Target, protein TonB: MNRCMLILAVLTVSACSTSSLSKTEQPKPLHQDRPAYPYYALKNRIEGMVKFNFDVDAEGRVSQMRIIESTPDHLFDNAVITAVSKWRFEKGKPANNLPMTVKLKMQK

Starting nanobody (numbered sequentially along the chain, not by an antibody scheme): QVQLQESGGGLVQAGGSLRLSCTTSGFTLSDYFASWFRQAPGEEREFVGRISSNSLYIRYADSVKGRFTISRDNAKNTFYLQMNSLKTEDTAVYYCAAEDAYYPEKYWGQGTQVTVSS

Predicted structure:
């Protein structure tokens, strides 16, 4: 109990996608915090992932987000959306349809 | 005390439009996801749409995509459901709800009847 769980959300960029943007055109992330674990999932030791695309505006803010796949269905969506809404990227390089996979894993 | 109250329901002809409002009090709406559900008689409550606290993410049930639009005005502690191209199968009691990102509980409204006549 006392040395128990570190809750770790792992952010991964999908390596399978050959993004439509070159590396020099993609905005650099400046602030990209991990989602906090939902209480139900933490209590029941449920792990999962959310795969999504997002847009970054000229101000370096996430302007839209589209969930492609989540496992379990819906369970992590709100936590991931909340974290993504706080991400910040370099200004002046707006981009659409950036891929991301967030994995929610418990670390023992 | 937490309250959610729907308004704007009523009788409308098929093909028509209706705008529902959900007015909230007793919590800070801008910290919450806002959603609409509906329940026809003899049926289970069905998801209609959800909007994130800052409107970056919006999702609709497949049955209403392209016809319904969810929006929010956090300054007025209110969120909305614009229903266009209404069909008789949209007839239901519509419930607004608010949910925290991390807790499983929803706050629910009392429901408002929408009746679509042919």
């Amino acid at each position: 109990m006392n040395r128990c769980m570190l809750i770790l959300a792992v952010l991964t960029v999908s390596a399978c996608s050959t993004s439509s943007l070159s590396k020099t055109e993609q905005p650099k992330p400046l602030h990209q915090d991990r989602p906090a674990y939902p209480y139900y999932a933490l209590k029941n030791r449920i792990e999962g992932m959310v795969k999504f695309n997002f847009d970054v505006d000229a101000e370096g803010r996430v302007s839209q987000m589209r969930i492609i796949e989540s496992t379990p269905d819906h369970l992590f969506d709100n936590a991931v959306i909340t974290a993504v809404s706080k991400w910040r990227f370099e200004k002046g390089k707006p981009a659409n349809n950036l891929p991301m996979t967030v994995k929610l894993k418990m670390q023992k | 005390q937490v309250q959610l109250q729907e308004s704007g329901g009523g009788l409308v002809q098929a093909g028509g439009s209706l705008r529902l409002s959900c007015t909230t009090s007793g919590f800070t709406l801008s910290d919450y996801f806002a959603s609409w559900f509906r329940q026809a008689p003899g049926e289970e409550r069905e998801f209609v749409g959800r909007i994130s606290s800052n409107s970056l993410y919006i999702r609709y049930a497949d049955s209403v995509k392209g016809r319904f639009t969810i929006s929010r005005d956090n300054a007025k502690n209110t969120f909305y459901l614009q229903m266009n191209s209404l069909k008789t199968e949209d007839t239901a009691v519509y419930y607004c709800a608010a949910e925290d990102a991390y807790y499983p509980e929803k706050y629910w409204g009392q429901g408002t009847q929408v009746t679509v006549s042919s």

All structures and binding effects described here were predicted by computation, and none was measured in an experiment.

## Trial 1: Y102G

Y102G, in CDR3, was expected to reduce affinity sharply relative to the starting nanobody, which remained the working design. Binder Tyr102 had rested against target Ala36, Pro38 and Ala79, with a main-chain hydrogen bond to the backbone of target Tyr39. The glycine variant could not be placed reliably on TonB. In this loop as it stood, removing the ring probably cost nonpolar contact and added flexibility, with nothing to compensate.

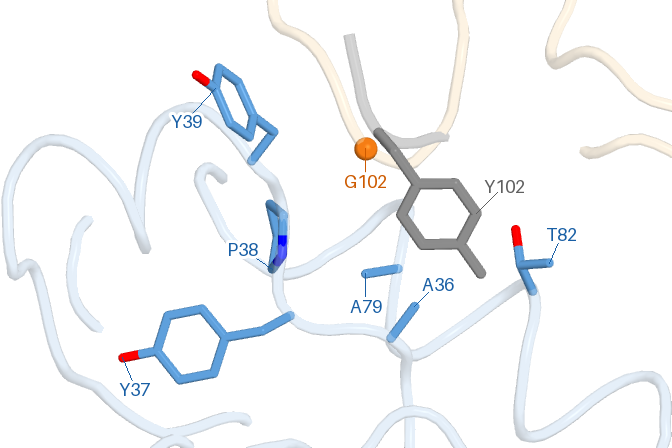
Y102G near target Ala36, Pro38, Tyr39 and Ala79, with the old side chain in gray, the new residue in orange and the target in blue. Throughout, dashed lines are the polar contacts of just the one model drawn; the discussion ignores those that don't recur across predictions.

## Trial 2: L56Y/R59Q/A101L

The combination L56Y/R59Q/A101L was expected to reduce affinity greatly. In CDR2, Leu56 had packed against target Val62, Ser63 and Ser85 and shared a backbone hydrogen bond with target Met65, while Arg59 only grazed target His74. Ala101 of CDR3 had sat against target Asn78. No dependable pose emerged for the variant. Tyrosine may have been too bulky for the leucine's site, but the mutations were not tested separately.

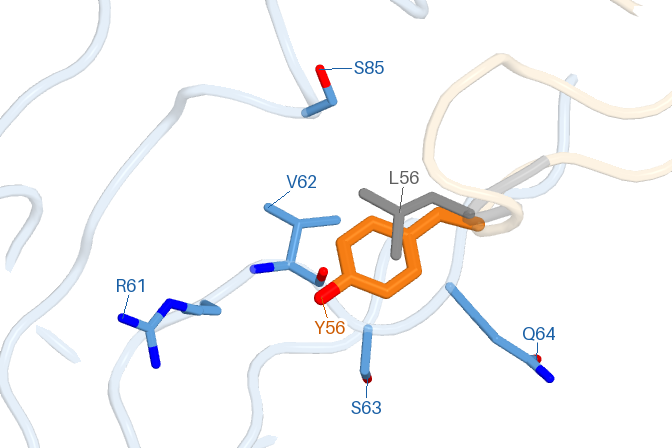
L56Y, laid onto the earlier design's pose, beside target Val62, Ser63, Gln64 and Ser85.

## Trial 3: Y57D/D100E/E105K

A large reduction in affinity was predicted for Y57D/D100E/E105K. Tyr57 of CDR2 had covered target Ile67 and Ile81, whereas in CDR3 Asp100 merely brushed target Asn78 and Glu105 had no lasting contact. The variant's binding mode was uncertain. Placing a small, charged aspartate against hydrophobic isoleucines seemed the likeliest cause, although the other mutations could have contributed.

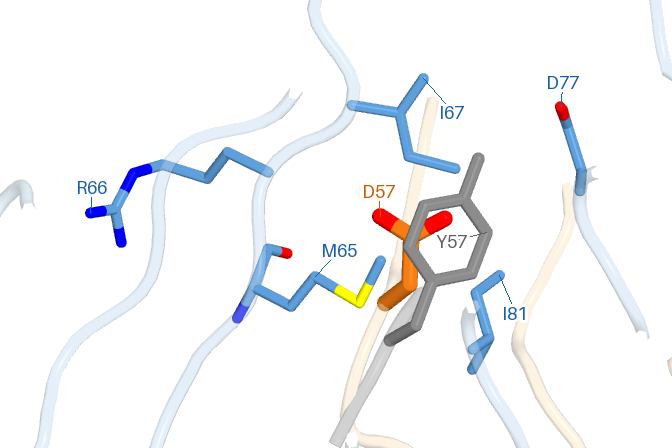
Y57D with target Met65, Ile67, Asp77 and Ile81.

## Trial 4: S52D/Y102S/Y103R

S52D/Y102S/Y103R was expected to reduce affinity. Ser52 of CDR2 had lightly touched target Ile81. In CDR3, Tyr102 had lain against target Ala36, Pro38 and Ala79, and Tyr103 against target Tyr39. The new contacts could not be assigned with confidence. Exchanging both aromatic rings for polar side chains plausibly weakened the loop's packing, though the new charge at position 52 may also have mattered.

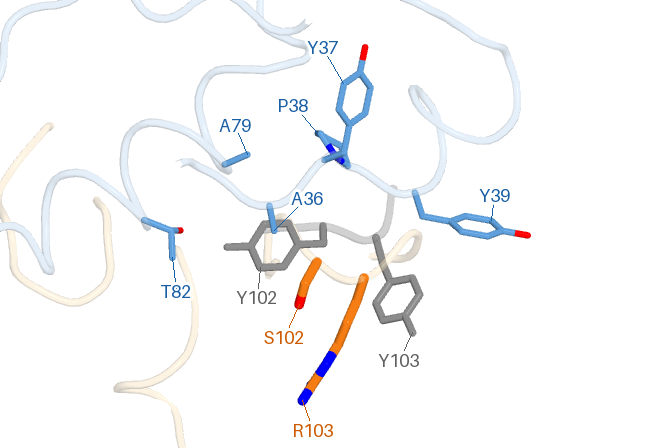
Y102S/Y103R beside target Ala36, Pro38, Tyr39 and Ala79.

## Trial 5: Y103G

On its own, Y103G was predicted to reduce affinity. Binder Tyr103 had leaned on target Tyr39, and the glycine kept no consistent contact with TonB. This suggested that position 103 contributed through side-chain packing, and perhaps also by restraining CDR3, since glycine allows more backbone conformations than any other residue.

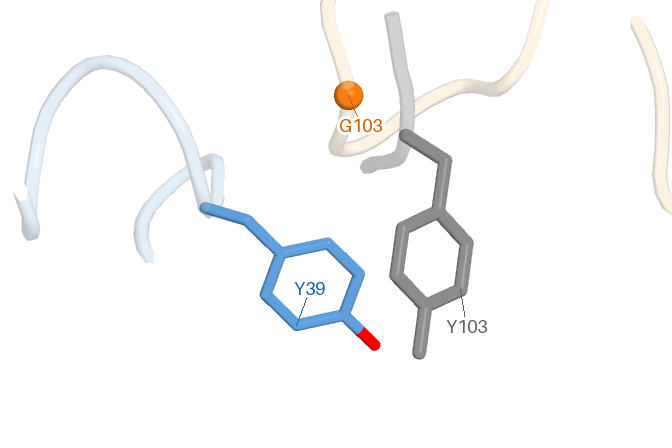
Y103G next to target Tyr39.

## Trial 6: Y57D/A101S/E105K

With Y57D/A101S/E105K, affinity was expected to fall steeply. The mutations removed the binder ring that covered target Ile67 and Ile81, added a hydroxyl where binder Ala101 had met target Asn78, and reversed a charge that had no steady partner on TonB. No reliable complex was obtained. The resemblance to trial 3 pointed toward the shared mutations, Y57D and E105K.

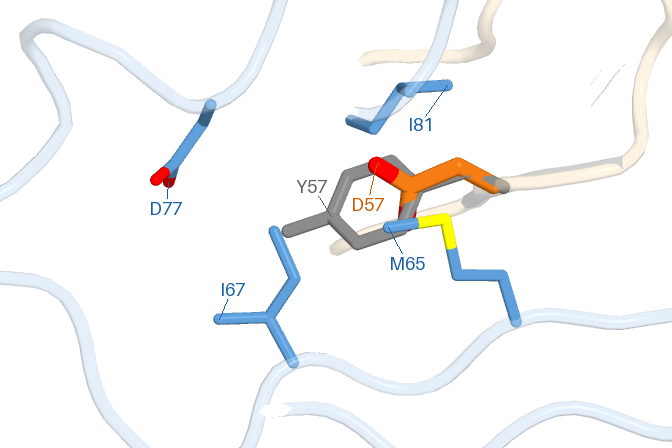
Y57D, superimposed on the earlier design's pose, with target Met65, Ile67, Asp77 and Ile81.

## Trial 7: D31N/Y57D/E105K

D31N/Y57D/E105K was also expected to reduce affinity strongly, and its placement on TonB was unresolved. Neither Asp31 in CDR1 nor Glu105 in CDR3 had engaged the target consistently, so only binder Tyr57 had packing to lose. That strengthened the case against aspartate at position 57, although Y57D had again come with E105K.

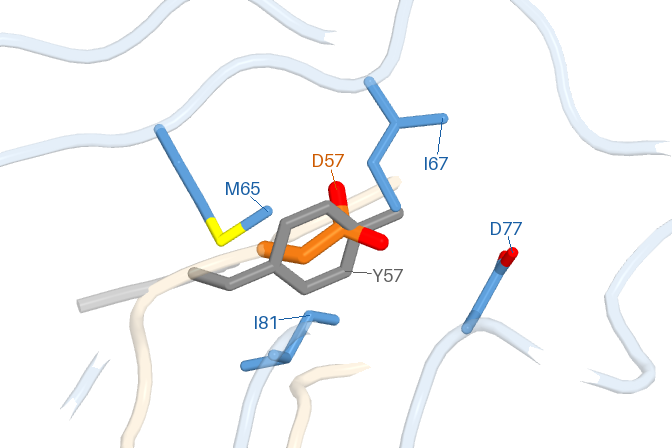
Y57D alongside target Met65, Ile67, Asp77 and Ile81.

## Trial 8: L56K/Y57N/E99D

For L56K/Y57N/E99D, the prediction was a severe reduction in affinity. Binder Leu56 and Tyr57 had together covered a surface that included target Val62, Ile67 and Ile81, and Glu99 of CDR3 had hydrogen-bonded to target Asn78. The variant gave no trustworthy pose. Lysine and asparagine were probably poor matches for those nonpolar side chains, and the shorter aspartate may not have reached Asn78.

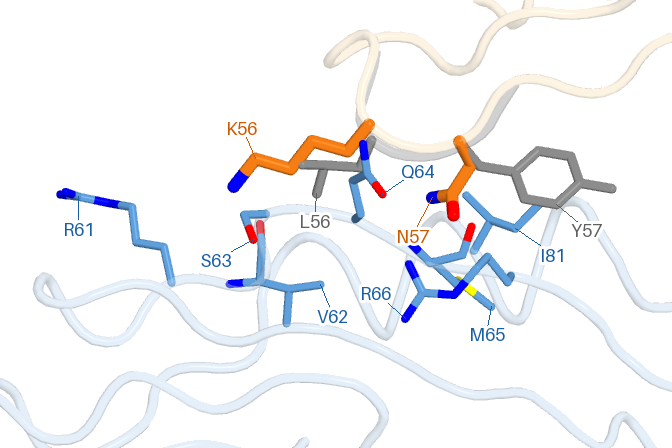
L56K/Y57N, laid onto the earlier design's pose, near target Val62, Ser63, Met65 and Ile81.

## Trial 9: A101N/Y102G/E105P

A101N/Y102G/E105P was expected to enhance affinity, and this CDR3 variant became the working design. Where binder Ala101 had touched target Asn78, Asn101 packed against target Ala79 and hydrogen-bonded to target Thr82. Gly102 only skimmed target Pro38 and Asn78, and Pro105 made no steady contact.

Other binder contacts shifted too. Tyr103 moved from target Tyr39 to Leu75, Asp100 gained a backbone hydrogen bond with target Asn78, and Leu56 lost its backbone bond to target Met65. Y102G alone had been very unfavorable, so its effect evidently depended on its neighbors. The asparagine's contacts, the proline's stiffness or both may have supported a different arrangement of the loop.

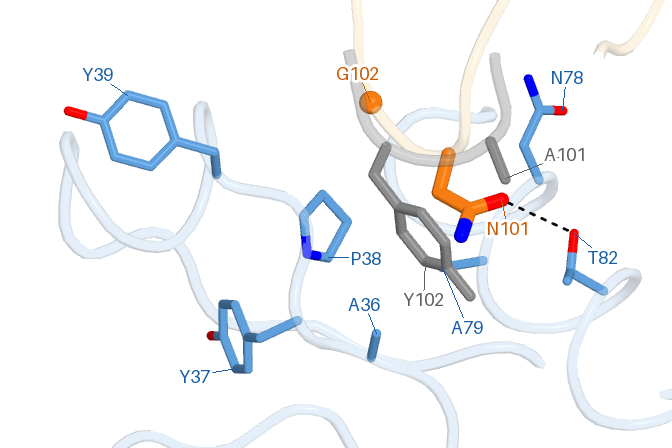
A101N/Y102G among target Pro38, Asn78, Ala79 and Thr82.

## Trial 10: N101Q

Against the new working design, N101Q was predicted to reduce affinity. Binder Gln101 touched target Thr82 but kept neither the asparagine's hydrogen bond to it nor the packing against target Ala79. A new hydrogen bond from binder Arg50 to target His74 did not make up the difference. Both side chains end in an amide, so the extra methylene probably spoiled the fit.

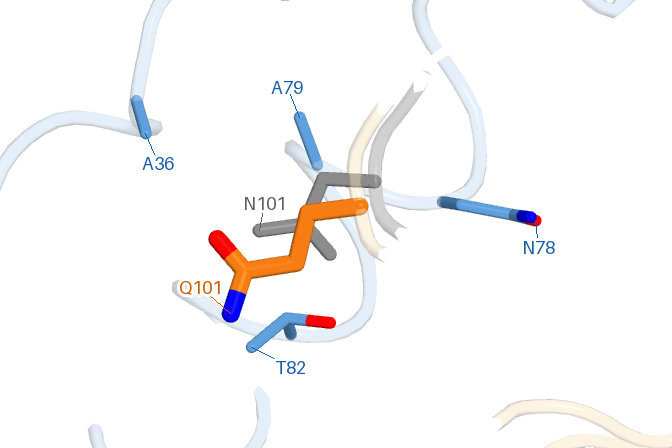
N101Q with target Ala36, Asn78, Ala79 and Thr82.

## Trial 11: Y57D/N101I/Y103G

Y57D/N101I/Y103G was expected to reduce affinity by a wide margin. It took away the binder's rings on target Ile67, Ile81 and Leu75, along with the amide that bonded to target Thr82, and left no convincing pose. Y57D appeared here without E105K, which fitted the suspicion about aspartate, but either of the accompanying mutations could have been costly too.

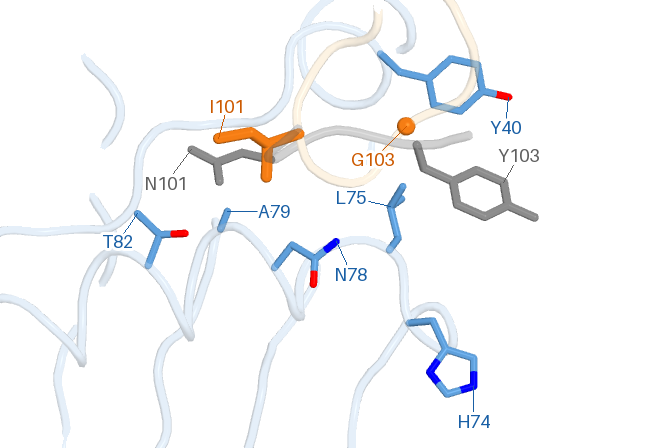
N101I/Y103G near target His74, Leu75, Ala79 and Thr82.

## Trial 12: F33L

The CDR1 mutation F33L was expected to reduce affinity. Binder Leu33 packed against target Asn78 and Ile81 just as Phe33 had, so the contacts did not explain the result. A broad, flat ring may simply have covered this face of the target helix better than a branched side chain.

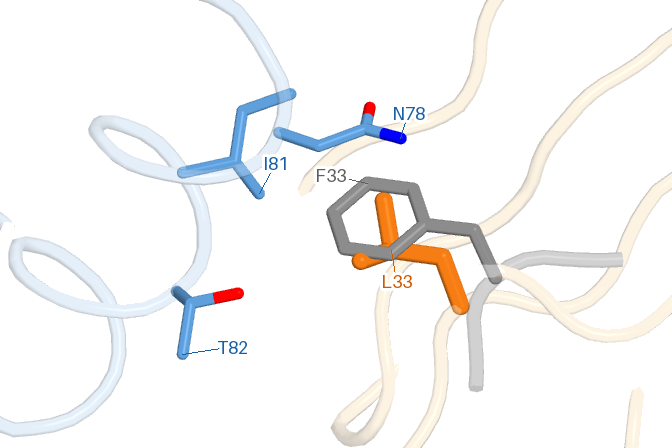
F33L beside target Asn78, Ile81 and Thr82.

## Trial 13: N54G

N54G was predicted to leave affinity essentially unchanged and was not carried forward. Asn54 of CDR2 had made only glancing contact with target Ser85. Glycine lost that, while binder Leu56 picked up packing against target Met65. The side chain at position 54 therefore appeared to contribute little.

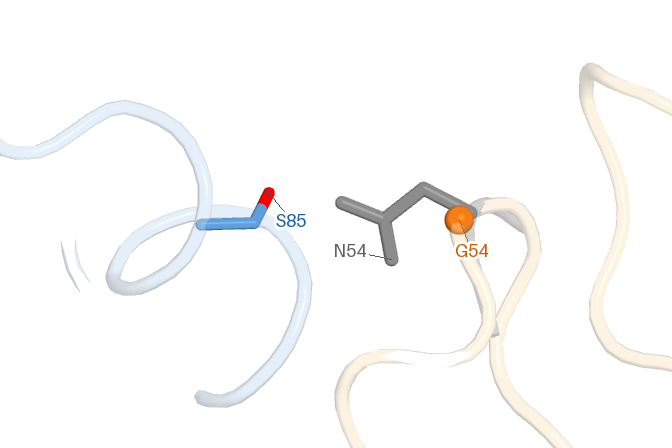
N54G next to target Ser85.

## Trial 14: F33N/Y57I/E99T

Affinity was expected to be much reduced by F33N/Y57I/E99T. Binder Phe33 and Tyr57 had both pressed on target Ile81, and Phe33 and Glu99 had both engaged target Asn78. The variant could not be positioned with any certainty. Isoleucine kept position 57 hydrophobic, but losing both rings and the glutamate probably removed too much of the hold on this helix. The share due to each mutation remained unknown.

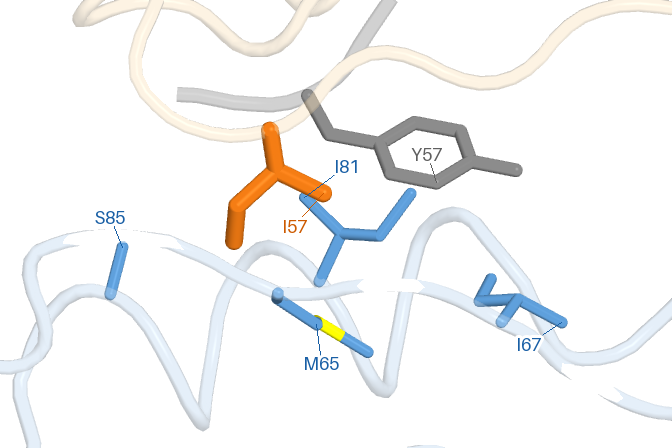
Y57I with target Met65, Ile67, Ile81 and Ser85.

## Trial 15: Y103P

Y103P was expected to enhance affinity greatly and was added to the working design. Binder Tyr103 had contacted target Leu75, whereas Pro103 nestled against both His74 and Leu75. Arg50 of CDR2 now packed against target His74 and hydrogen-bonded to it. Binder Asn101 exchanged its bond to target Thr82 for a backbone-to-backbone bond with target Ala79. Proline's compact ring restricts the main chain, and it may have held CDR3 in a shape that suited this surface while supplying nonpolar contact of its own.

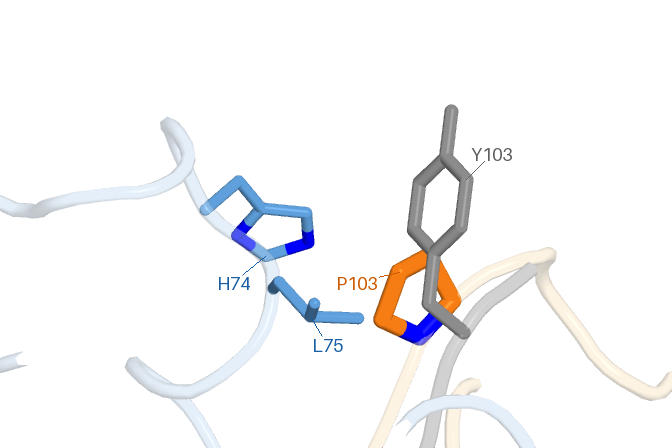
Y103P beside target His74 and Leu75.

## Trial 16: R50Q

No appreciable change in affinity was expected from R50Q, and the working design kept arginine. Binder Gln50 gave up target His74 and hydrogen-bonded to target Asn78 instead. Binder Pro103 also lost its packing with His74, but binder Arg59 took up both packing and hydrogen bonding with that histidine. These gains and losses apparently balanced.

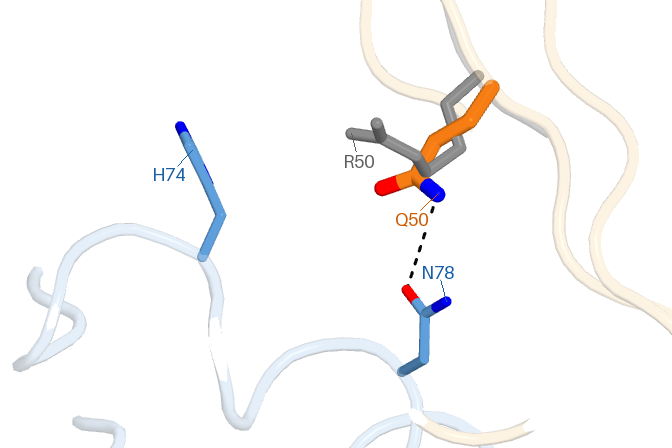
R50Q with target His74 and Asn78.

## Trial 17: F33M/R50K/N101Q

F33M/R50K/N101Q was predicted to reduce affinity sharply. Binder Met33 still lay on target Asn78 and Ile81. Lys50 left target His74 for a hydrogen bond to Asn78, as binder Arg59 came against the histidine. Gln101 retained the backbone bond with target Ala79 but packed against target Pro38 instead. These modest shifts did not readily explain so large a loss, though trials 10 and 12 suggested that positions 101 and 33 were sensitive to side-chain shape.

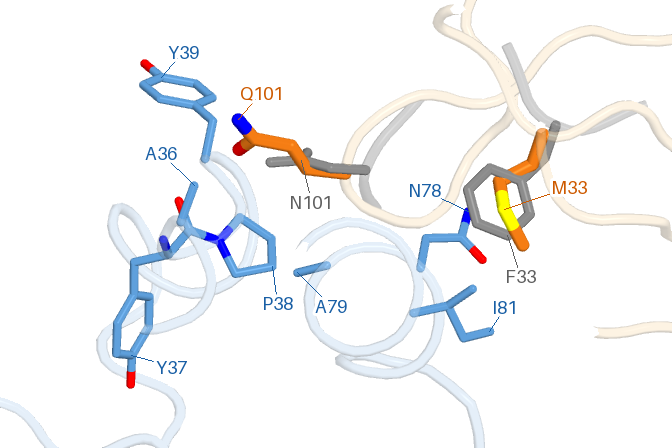
F33M/N101Q near target Pro38, Asn78, Ala79 and Ile81.

## Trial 18: P103N

The single mutation P103N was expected to reduce affinity severely. Binder Asn103 stayed on target Leu75 but no longer packed against His74. Binder Asn101 lost its backbone bond with target Ala79 and returned to target Thr82, reversing the switch seen in trial 15. This supported the inference that proline acted partly by setting the conformation of the nearby backbone.

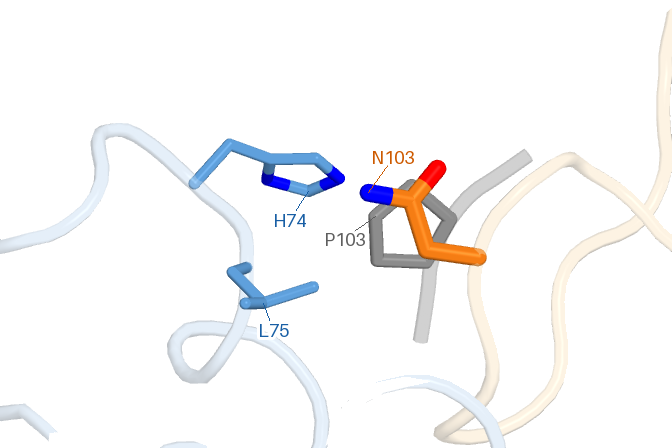
P103N beside target His74 and Leu75.

## Trial 19: S52M/N54T/L56S

A large reduction in affinity was expected from the CDR2 combination S52M/N54T/L56S. Binder Met52 gained packing against target Ile81, Thr82 and Ser85, and Thr54 had no stable contact. Ser56 only brushed the region where Leu56 had fitted against target Val62, Ser63, Gln64 and Ser85. Binder Arg50 and Pro103 lost their hold on target His74, while binder Arg59 hydrogen-bonded to it and formed a salt bridge with target Asp77. Losing the leucine may have outweighed the new contacts, or the larger methionine may have displaced the binder.

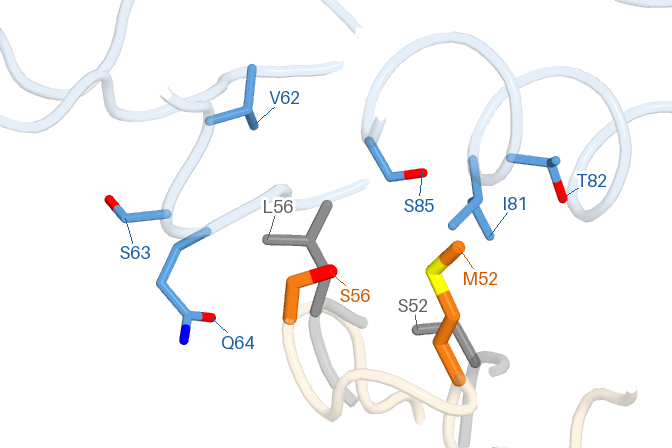
S52M/L56S among target Val62, Ser63, Gln64, Ile81, Thr82 and Ser85.

## The final design and what TonB favored

The best design came from trial 15 and carried A101N/Y102G/Y103P/E105P. Together these mutations were expected to enhance affinity greatly over the starting nanobody, and the interface was modelled with confidence.

Final sequence: QVQLQESGGGLVQAGGSLRLSCTTSGFTLSDYFASWFRQAPGEEREFVGRISSNSLYIRYADSVKGRFTISRDNAKNTFYLQMNSLKTEDTAVYYCAAEDNGPPPKYWGQGTQVTVSS

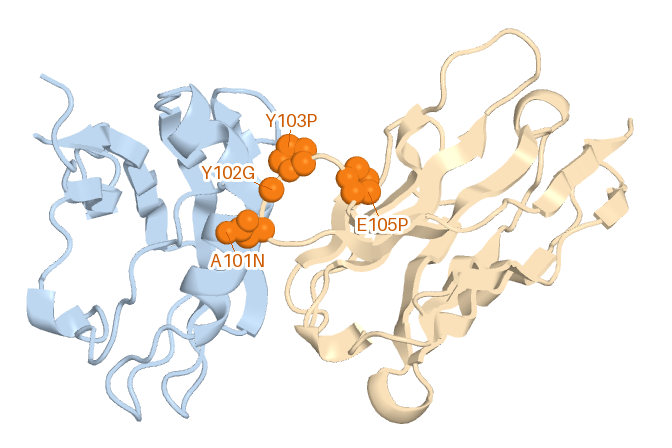
The whole final complex, with TonB in pale blue, the nanobody in pale orange and the side chains that differ from the start as orange spheres.

The predictions favored a binder that covered TonB's helical surface from Leu75 to Ser85, and the adjoining stretch from Val62 to Ile67, with well-fitting nonpolar side chains. That meant phenylalanine at binder position 33 over target Asn78 and Ile81, leucine at 56 against target Val62 to Gln64 and Ser85, and tyrosine at 57 over target Ile67 and Ile81. The evidence for positions 56 and 57 came only from combined mutations.

In CDR3, they favored asparagine at 101 against target Ala79 and, most clearly, proline at 103 against target His74 and Leu75, within a loop that also carried Gly102 and Pro105. Binder Glu99 and Asp100 supplied hydrogen bonds to target Asn78, the latter involving the backbone, though neither was mutated alone. There was more freedom at binder position 54, which accepted glycine, and at 50, where glutamine served about as well as arginine.

The predictions argued against charged or small polar residues at binder positions 56 and 57, leucine at 33, the longer glutamine at 101, and glycine or asparagine at 103. They also disfavored removing the binder's Tyr102 ring in isolation, a loss that was accommodated only when positions 101 and 105 changed with it.